A lone histidine, at the end of a helix, is the only aromatic residue at this site on an actinomycete TetR family transcriptional regulator. Charged and aliphatic side chains make up much of the rest. The binder was a nanobody, numbered here sequentially along its chain. Every structure and outcome below was computed, with no binding measurements behind it.

Target: MTSPRRRAPLTASDLDNAVLAVAAEHGLTNATIRNVAAHLGVSIGAVQHHFPTKDALYISAFTALVDRVTQRIDAVGHADDGALEDVLMELLPIDSRRRAEAQVMIEFSALATRAESLAAIQERTLARIRAALCDALSARGVDAPGVRATALLAMVDGLALHASSTTGAYPQEALDSVLRHQLTLILD

Starting nanobody: QVQLVESGGGLVQAGGSLRLSCTASGYNISNYAMAWYRQAPGKERELVAAIGFLGTTKYADSVKGRFTISRDNTKNTVSLQMDSLKPEDTAVYYCNAKNIFGGKRGDYNFWGQGTQVTVSS

Folding the sequences together gives this model.
Amino acid sequence: MTSPRRRAPLTASDLDNAVLAVAAEHGLTNATIRNVAAHLGVSIGAVQHHFPTKDALYISAFTALVDRVTQRIDAVGHADDGALEDVLMELLPIDSRRRAEAQVMIEFSALATRAESLAAIQERTLARIRAALCDALSARGVDAPGVRATALLAMVDGLALHASSTTGAYPQEALDSVLRHQLTLILD
Amino acid sequence: QVQLVESGGGLVQAGGSLRLSCTASGYNISNYAMAWYRQAPGKERELVAAIGFLGTTKYADSVKGRFTISRDNTKNTVSLQMDSLKPEDTAVYYCNAKNIFGGKRGDYNFWGQGTQVTVSS
């Protein structure tokens, strides 16, 4: 019954932003093709043209989210001589934006345990993040930087999970204290 | 230590095309966010195009639809295809690579020496 309307074509960016918005508000598993289409005010077919499956939506949104966070970290590094702990704090849920981002990352990880296509993306993404952290630790003279990068990233993910799934148990200063303590042990 | 070498700059008439290339040595660029910046005489260095850690691209409004950034991790190369060039695109173009955990230390934030692009009327 709806008349055709003239408007700018959907971009991959429009879709990724819509998936992330729906996921932040209702949870990642509720970022269905139908709900994303409703959020954008477009037909289900228009969304399916770009993302034929729910997994394709999740992968595109996850990829966009990781790149958004890493680009933000890059901007911080240019503005100041940032410490490694400040960079790692970008991965923790210390404000509403970072809480939403952490929740999407946690949900994607959970789904990846049951879906091969998501697991493949998760595996590639984590390998690249570990390699980047390993390089950064190695350049700082850290002993056994591969093992320590793996441990440090796992700790950050665990902190994000605990902070996102509790109310008030992990204020920013507690998260910062844990990061600072562990970085002191690794960099010493 | 990462070394970035730009190539492909030169003189071109308005409406023409150039392809800039940046080859990295010393490290694997797949662990880096990559970008092209430019600086015209008397102006601040500005972002032209970026390609994220996982491949998401971003462009300055002034070059959208005309420029395309791409990366080839197997050749350790990032490229900038520049079409429909305008005199306003005249600048030194710089390749940039940054480790996302690196902060401001020189070992983590690398710049090429730059390549001149000149677009004549």
């Amino acid at each position: 019954m709806t008349s055709p309307r003239r408007r700018a074509p959907l971009t991959a960016s429009d879709l990724d932003n819509a998936v992330l918005a729906v996921a932040a508000e209702h949870g990642l598993t509720n970022a269905t093709i139908r709900n994303v289409a409703a959020h954008l005010g477009v037909s289900i077919g228009a969304v399916q043209h770009h993302f034929p499956t729910k997994d394709a939506l999740y992968i595109s949104a996850f990829t966009a989210l990781v790149d958004r966070v890493t680009q933000r970290i890059d901007a911080v590094g240019h503005a100041d001589d940032g410490a490694l702990e400040d960079v790692l704090m970008e991965l923790l849920p210390i404000d509403s934006r970072r809480r939403a981002e952490a929740q999407v990352m946690i949900e994607f990880s959970a789904l990846a345990t049951r879906a091969e296509s998501l697991a493949a993306i998760q595996e590639r993404t984590l390998a690249r993040i570990r390699a980047a952290l390993c390089d950064a630790l190695s350049a700082r003279g850290v002993d056994a930087p591969g093992v320590r990068a793996t441990a440090l990233l796992a700790m950050v993910d665990g902190l994000a999970l605990h902070a996102s799934s509790t109310t008030g148990a992990y204020p920013q200063e507690a998260l910062d204290s844990v990061l600072r303590h562990q970085l002191t042990l690794i960099l010493d | 230590q990462v070394q970035l070498v730009e190539s492909g700059g030169g003189l071109v008439q308005a409406g023409g095309s150039l392809r800039l290339s940046c080859t990295a040595s010393g490290y694997n660029i797949s662990n880096y966010a990559m970008a092209w910046y430019r600086q015209a005489p008397g102006k601040e260095r500005e972002l032209v195009a970026a390609i994220g850690f996982l491949g998401t691209t971003k462009y300055a409004d002034s070059v959208k639809g005309r420029f395309t950034i791409s990366r080839d991790n197997t050749k350790n190369t990032v490229s900038l295809q520049m079409d429909s060039l305008k005199p306003e695109d005249t600048a030194v173009y710089y390749c940039n690579a940054k480790n996302i955990f690196g902060g401001k230390r020189g070992d983590y934030n690398f710049w090429g020496q730059g390549t001149q692009v000149t677009v004549s009327s």

## Round 1: I100L/K104H/R105V

The I100L/K104H/R105V variant was predicted to be a weaker binder than the starting design. In CDR3, I100 had rested against target T70 and K104 against H78, while R105 grazed D81, A139 and R140. The variant could not be placed reliably, and no single substitution can be blamed.

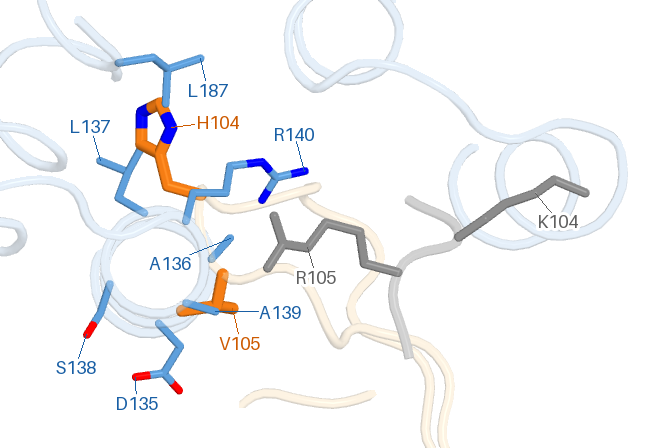
K104H and R105V overlaid on the earlier pose near target D135 to R140, with old side chains gray, new ones orange and target residues blue. Here and below, any dashes link polar atoms that lie close in one sampled model; the text goes by what most predictions agree on, which may be fewer bonds.

## Round 2: S30M

S30M was a predicted regression from the running best. This CDR1 serine had only brushed target R128. Methionine may have been too bulky there, but with no dependable pose, that is a guess.

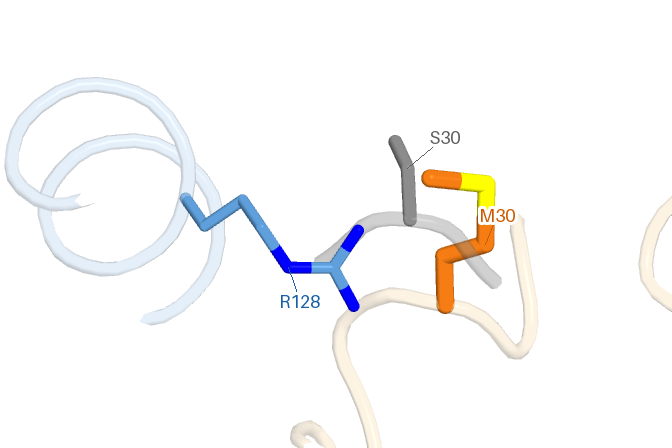
S30M beside target R128.

## Round 3: G103N

With G103N, the binder was expected to engage less tightly. This CDR3 glycine had no consistent target contact and the variant's placement was uncertain, so the contacts offer no explanation.

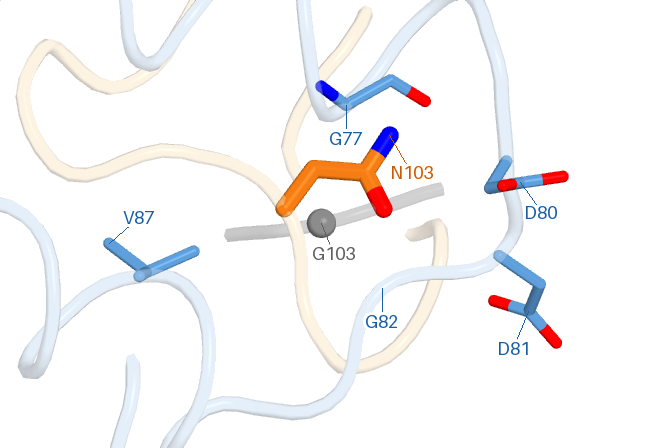
G103N overlaid on the earlier pose near target D80, D81 and G82.

## Round 4: N31L

The N31L variant's affinity was estimated to be lower. In CDR1, N31 had lightly touched target R128, A131, A132 and D135. Leucine may suit those charged neighbors poorly, though no trustworthy pose emerged.

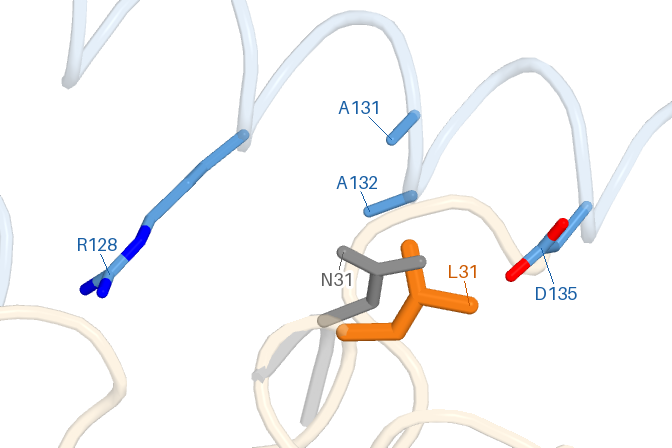
N31L overlaid on the earlier pose near target R128, A131, A132 and D135.

## Round 5: F53R

F53R gave a weaker predicted binder. In CDR2, F53 had lain against target T70, R128 and I129, hydrogen bonding to R128 through its backbone. The variant had no reliable pose; a positive charge beside R128 plausibly hurt.

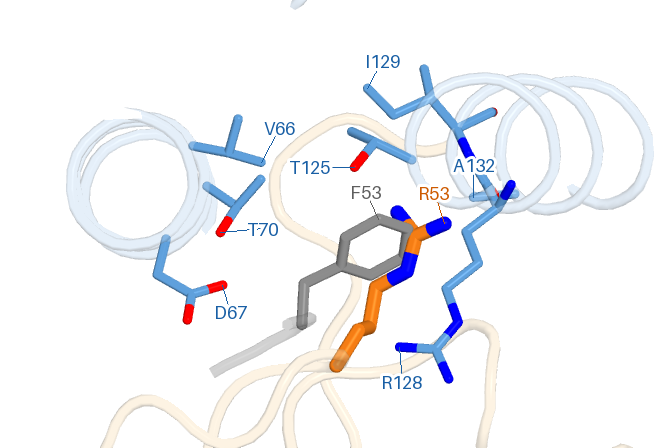
F53R overlaid on the earlier pose near target T70, R128 and I129.

## Round 6: L54I

L54I counted as a regression in predicted binding. This CDR2 leucine had contacted target T63, V66 and T125, with a backbone hydrogen bond to D67. Isoleucine left the pose uncertain, perhaps because it branches closer to the backbone.

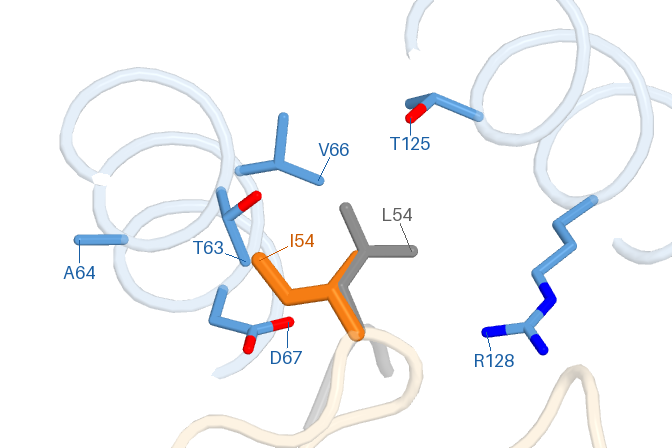
L54I overlaid on the earlier pose near target T63, V66, D67 and T125.

## Round 7: L54F

The binder bearing L54F was modelled to engage more tightly, and became the running best. The pose shifted: F54 left the leucine's patch for target T70, I73, D74 and I129, and its backbone hydrogen bond moved from D67 to D74. Binder K98 also gained a bond to the backbone of target A79. The broad ring probably found a better hydrophobic seat between the helices.

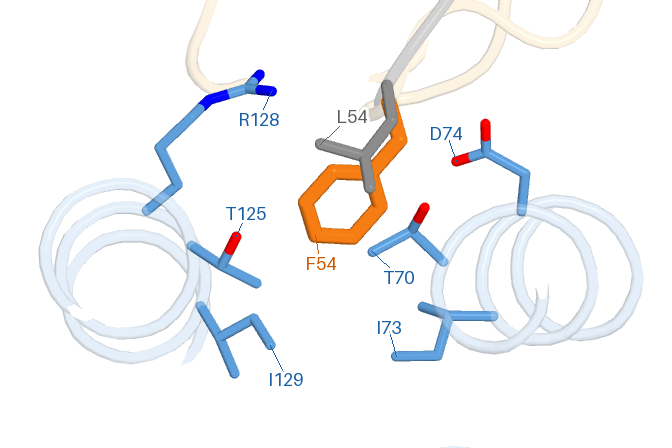
L54F near target T70, I73, D74 and I129, with the old binder overlaid on the new pose.

## Round 8: F53M

Estimated affinity rose with F53M, which was carried forward. Like the phenylalanine in the shifted pose, methionine lay against target R128 and A132 and kept backbone hydrogen bonds to D74 and R128.

The differences were elsewhere. Binder F54 reached target R128 and binder G103 formed a backbone bond with target G82, although F101 lost its bond to target R140 and R105 came near that like charge. A flexible, uncharged side chain may have let the neighbors settle better.

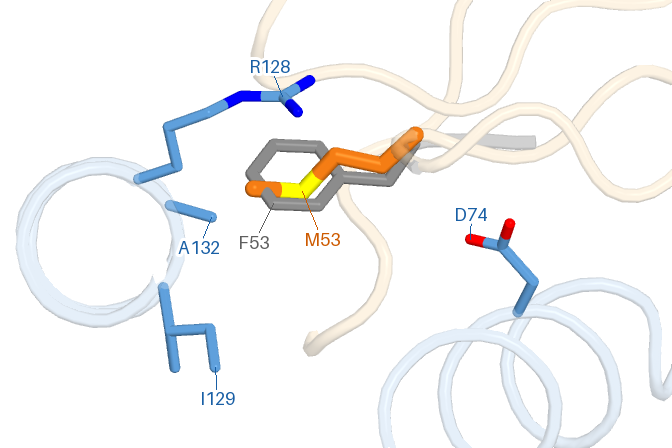
F53M among target D74, R128, I129 and A132.

## Round 9: G52A/K98T/F101I

G52A/K98T/F101I was predicted to be a far weaker binder, and could not be placed reliably. G52 had skimmed target D74 and H78, and K98 had bonded to the backbones of G77 and A79. F101 had nestled among target L84, V87, L88, I129, A132 and L133. Shrinking that ring is a plausible cause, but it was not tested alone.

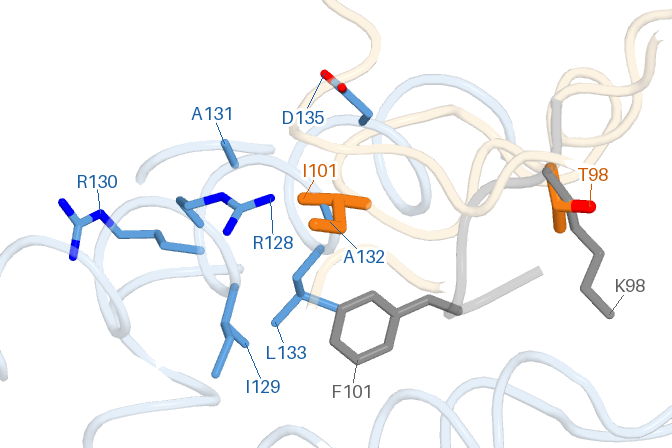
F101I and K98T overlaid on the earlier pose, with target I129, A132 and L133.

## Round 10: G103N

On this background, G103N made essentially no difference to predicted binding and was not kept. The backbone bond to target G82 became a glancing contact. Binder F101 regained its bond to target R140, while binder Y108 lost one to target A136, so the changes may have cancelled.

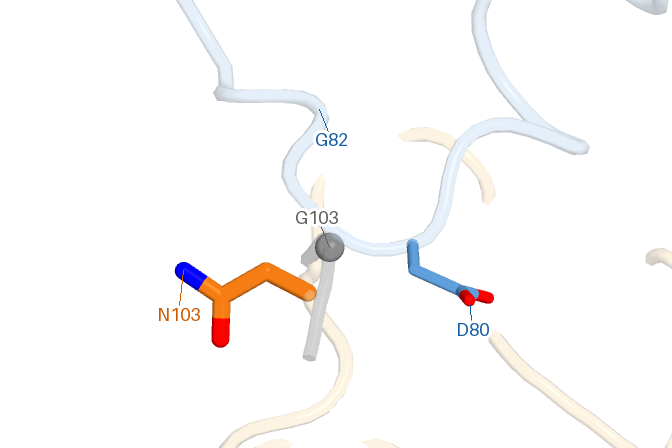
G103N beside target D80 and G82.

## Round 11: T57I

With T57I, the binder was expected to hold about as tightly as the running best. Neither side chain at this CDR2 position made lasting target contact, and threonine stayed.

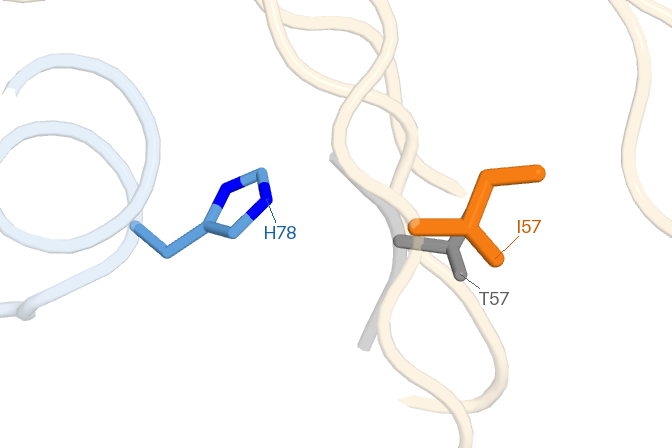
T57I near target H78.

## Round 12: Y32L/K98R/G103N

The Y32L/K98R/G103N variant's affinity was estimated to be higher, and all three were carried forward. R98 kept the bond to target A79, gave up G77 and added a salt bridge with D80. L32 lost tyrosine's faint contact with target D135, and N103 merely brushed G82 and R140.

Binder Y37, in the framework, gained a hydrogen bond to target D80, and binder A50 met H78. Binder R105 no longer sat close to target R140, though Y108 lost a bond to it. The D80 contacts are an appealing explanation, but the credit belongs to the set.

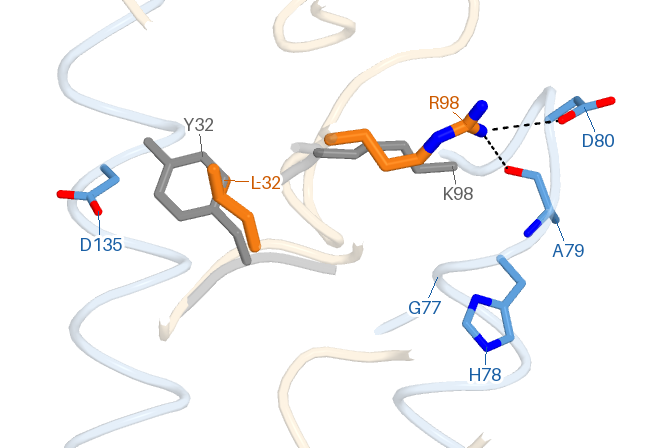
K98R and Y32L with target A79, D80 and D135.

## Round 13: F54L

F54L was a large predicted regression. The pose shifted, returning leucine to target T63, V66 and T125 and its backbone bond to D67. New contacts from binder T56 to D67 and R98 to D74 did not make up for losing the Y37, A50 and M53 links to target D80, H78 and D74. This reversal suggests that the ring held the whole binder in register.

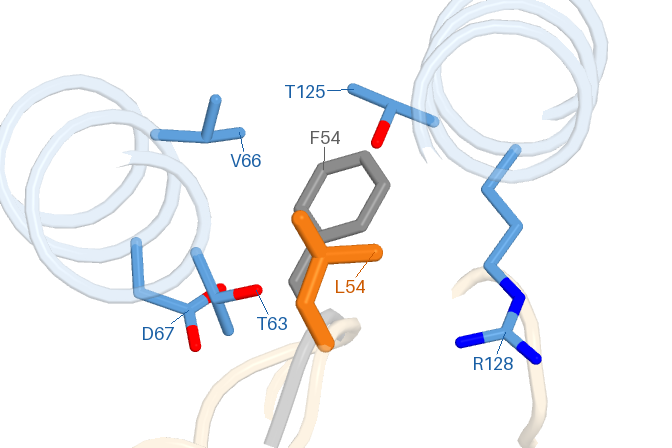
F54L near target T63, V66, D67 and T125, with the old binder overlaid on the new pose.

## Round 14: R105Y

The binder bearing R105Y was modelled to engage about as tightly, so it was not adopted. Arginine had made no stable contact. Tyrosine leaned on target R140, and binder D107 formed a salt bridge with it, yet these additions brought no evident benefit.

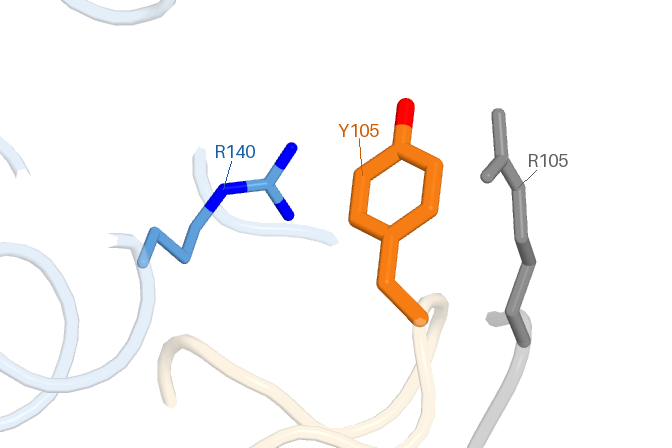
R105Y beside target R140.

## Round 15: R98D

Estimated affinity fell with R98D. Aspartate lost both the bond to target A79 and the salt bridge with D80, and binder Y37 also let go of D80. A new bridge from binder D107 to target R140 did not compensate. A short, negative side chain probably cannot serve this acidic loop.

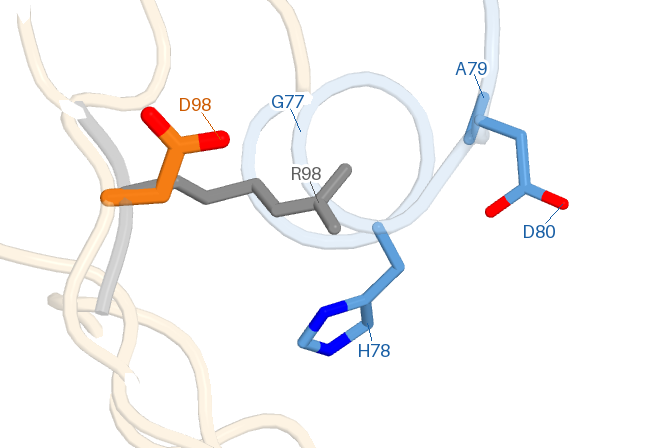
R98D near target A79 and D80.

## Round 16: A50Q/G55H/F101V

A50Q/G55H/F101V gave a far weaker predicted binder. Q50 still met target H78, but H55 lost glycine's backbone bond to D74. V101 touched target L84, A132 and A136, no longer reaching V87, L88, I129 or L133.

Binder Y37 and N99 also lost hydrogen bonds, while N31 and A33 gained contacts. An underfilled pocket and a disturbed CDR2 could both have contributed.

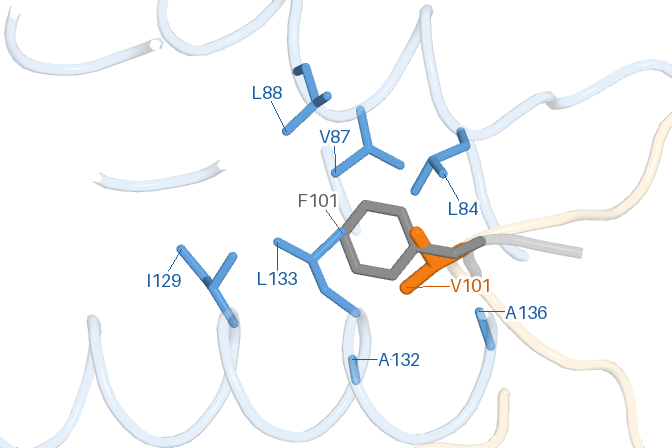
F101V among target L84, V87, L88, I129, A132, L133 and A136.

## Round 17: R98T/F101V/K104T

R98T/F101V/K104T marked a steep drop in predicted binding, with no dependable pose. It removed both the arginine that held target A79 and D80 and the pocket-filling ring, whereas K104 had only grazed target D81 and G82. The first two look costlier, though their effects cannot be separated.

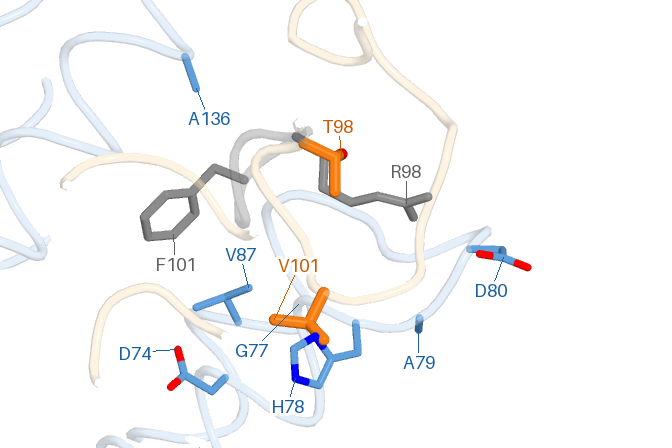
F101V and R98T overlaid on the earlier pose near target A79, D80 and V87.

## Round 18: Y108H

With Y108H, the binder was expected to engage much as the running best did, and tyrosine was retained. Either ring at this CDR3 position rested on target A139. The salt bridge from binder R98 to target D80 disappeared without a clear penalty, cautioning against crediting that bridge alone.

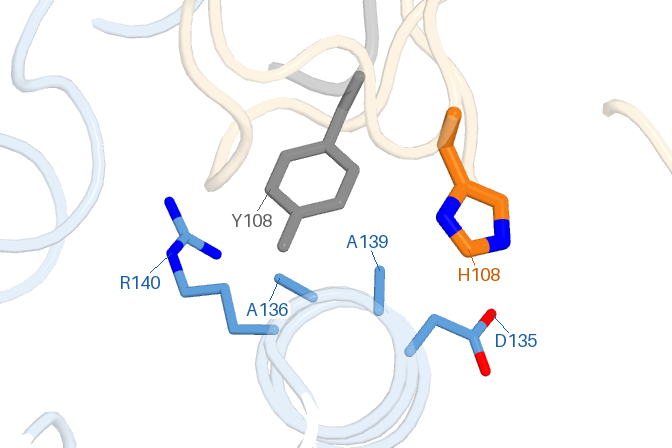
Y108H near target A139 and R140.

## What this target wants

The best design came from round 12 and carried Y32L/F53M/L54F/K98R/G103N. It was predicted to bind far better than the start, with a confidently modelled interface.

Final nanobody: QVQLVESGGGLVQAGGSLRLSCTASGYNISNLAMAWYRQAPGKERELVAAIGMFGTTKYADSVKGRFTISRDNTKNTVSLQMDSLKPEDTAVYYCNARNIFGNKRGDYNFWGQGTQVTVSS

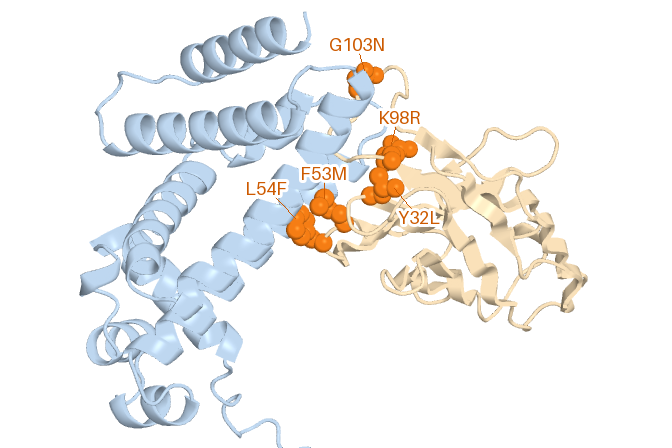
The final complex, target pale blue and binder pale orange, with side chains that differ from the start as orange spheres.

The predictions favor phenylalanine at binder position 54, against target T70, D74, R128 and I129, with flexible, uncharged methionine at 53. That pose lets the backbone of binder residues 53 to 56 hydrogen bond to target D74. They also favor keeping F101 in the hydrophobic pocket lined by target L84, V87, L88, I129, A132 and L133, although it was only ever replaced alongside other residues. Binder position 98 appears to need a long, positive side chain reaching target A79 and D80, with Y37 also bonding to D80.

The predictions argue against leucine or isoleucine at binder position 54, arginine at 53, aspartate at 98 and combinations that shrink 101. S30M and N31L also fared worse on the starting design. The single substitutions at 57, 105 and 108 were tolerated but offered no computed gain.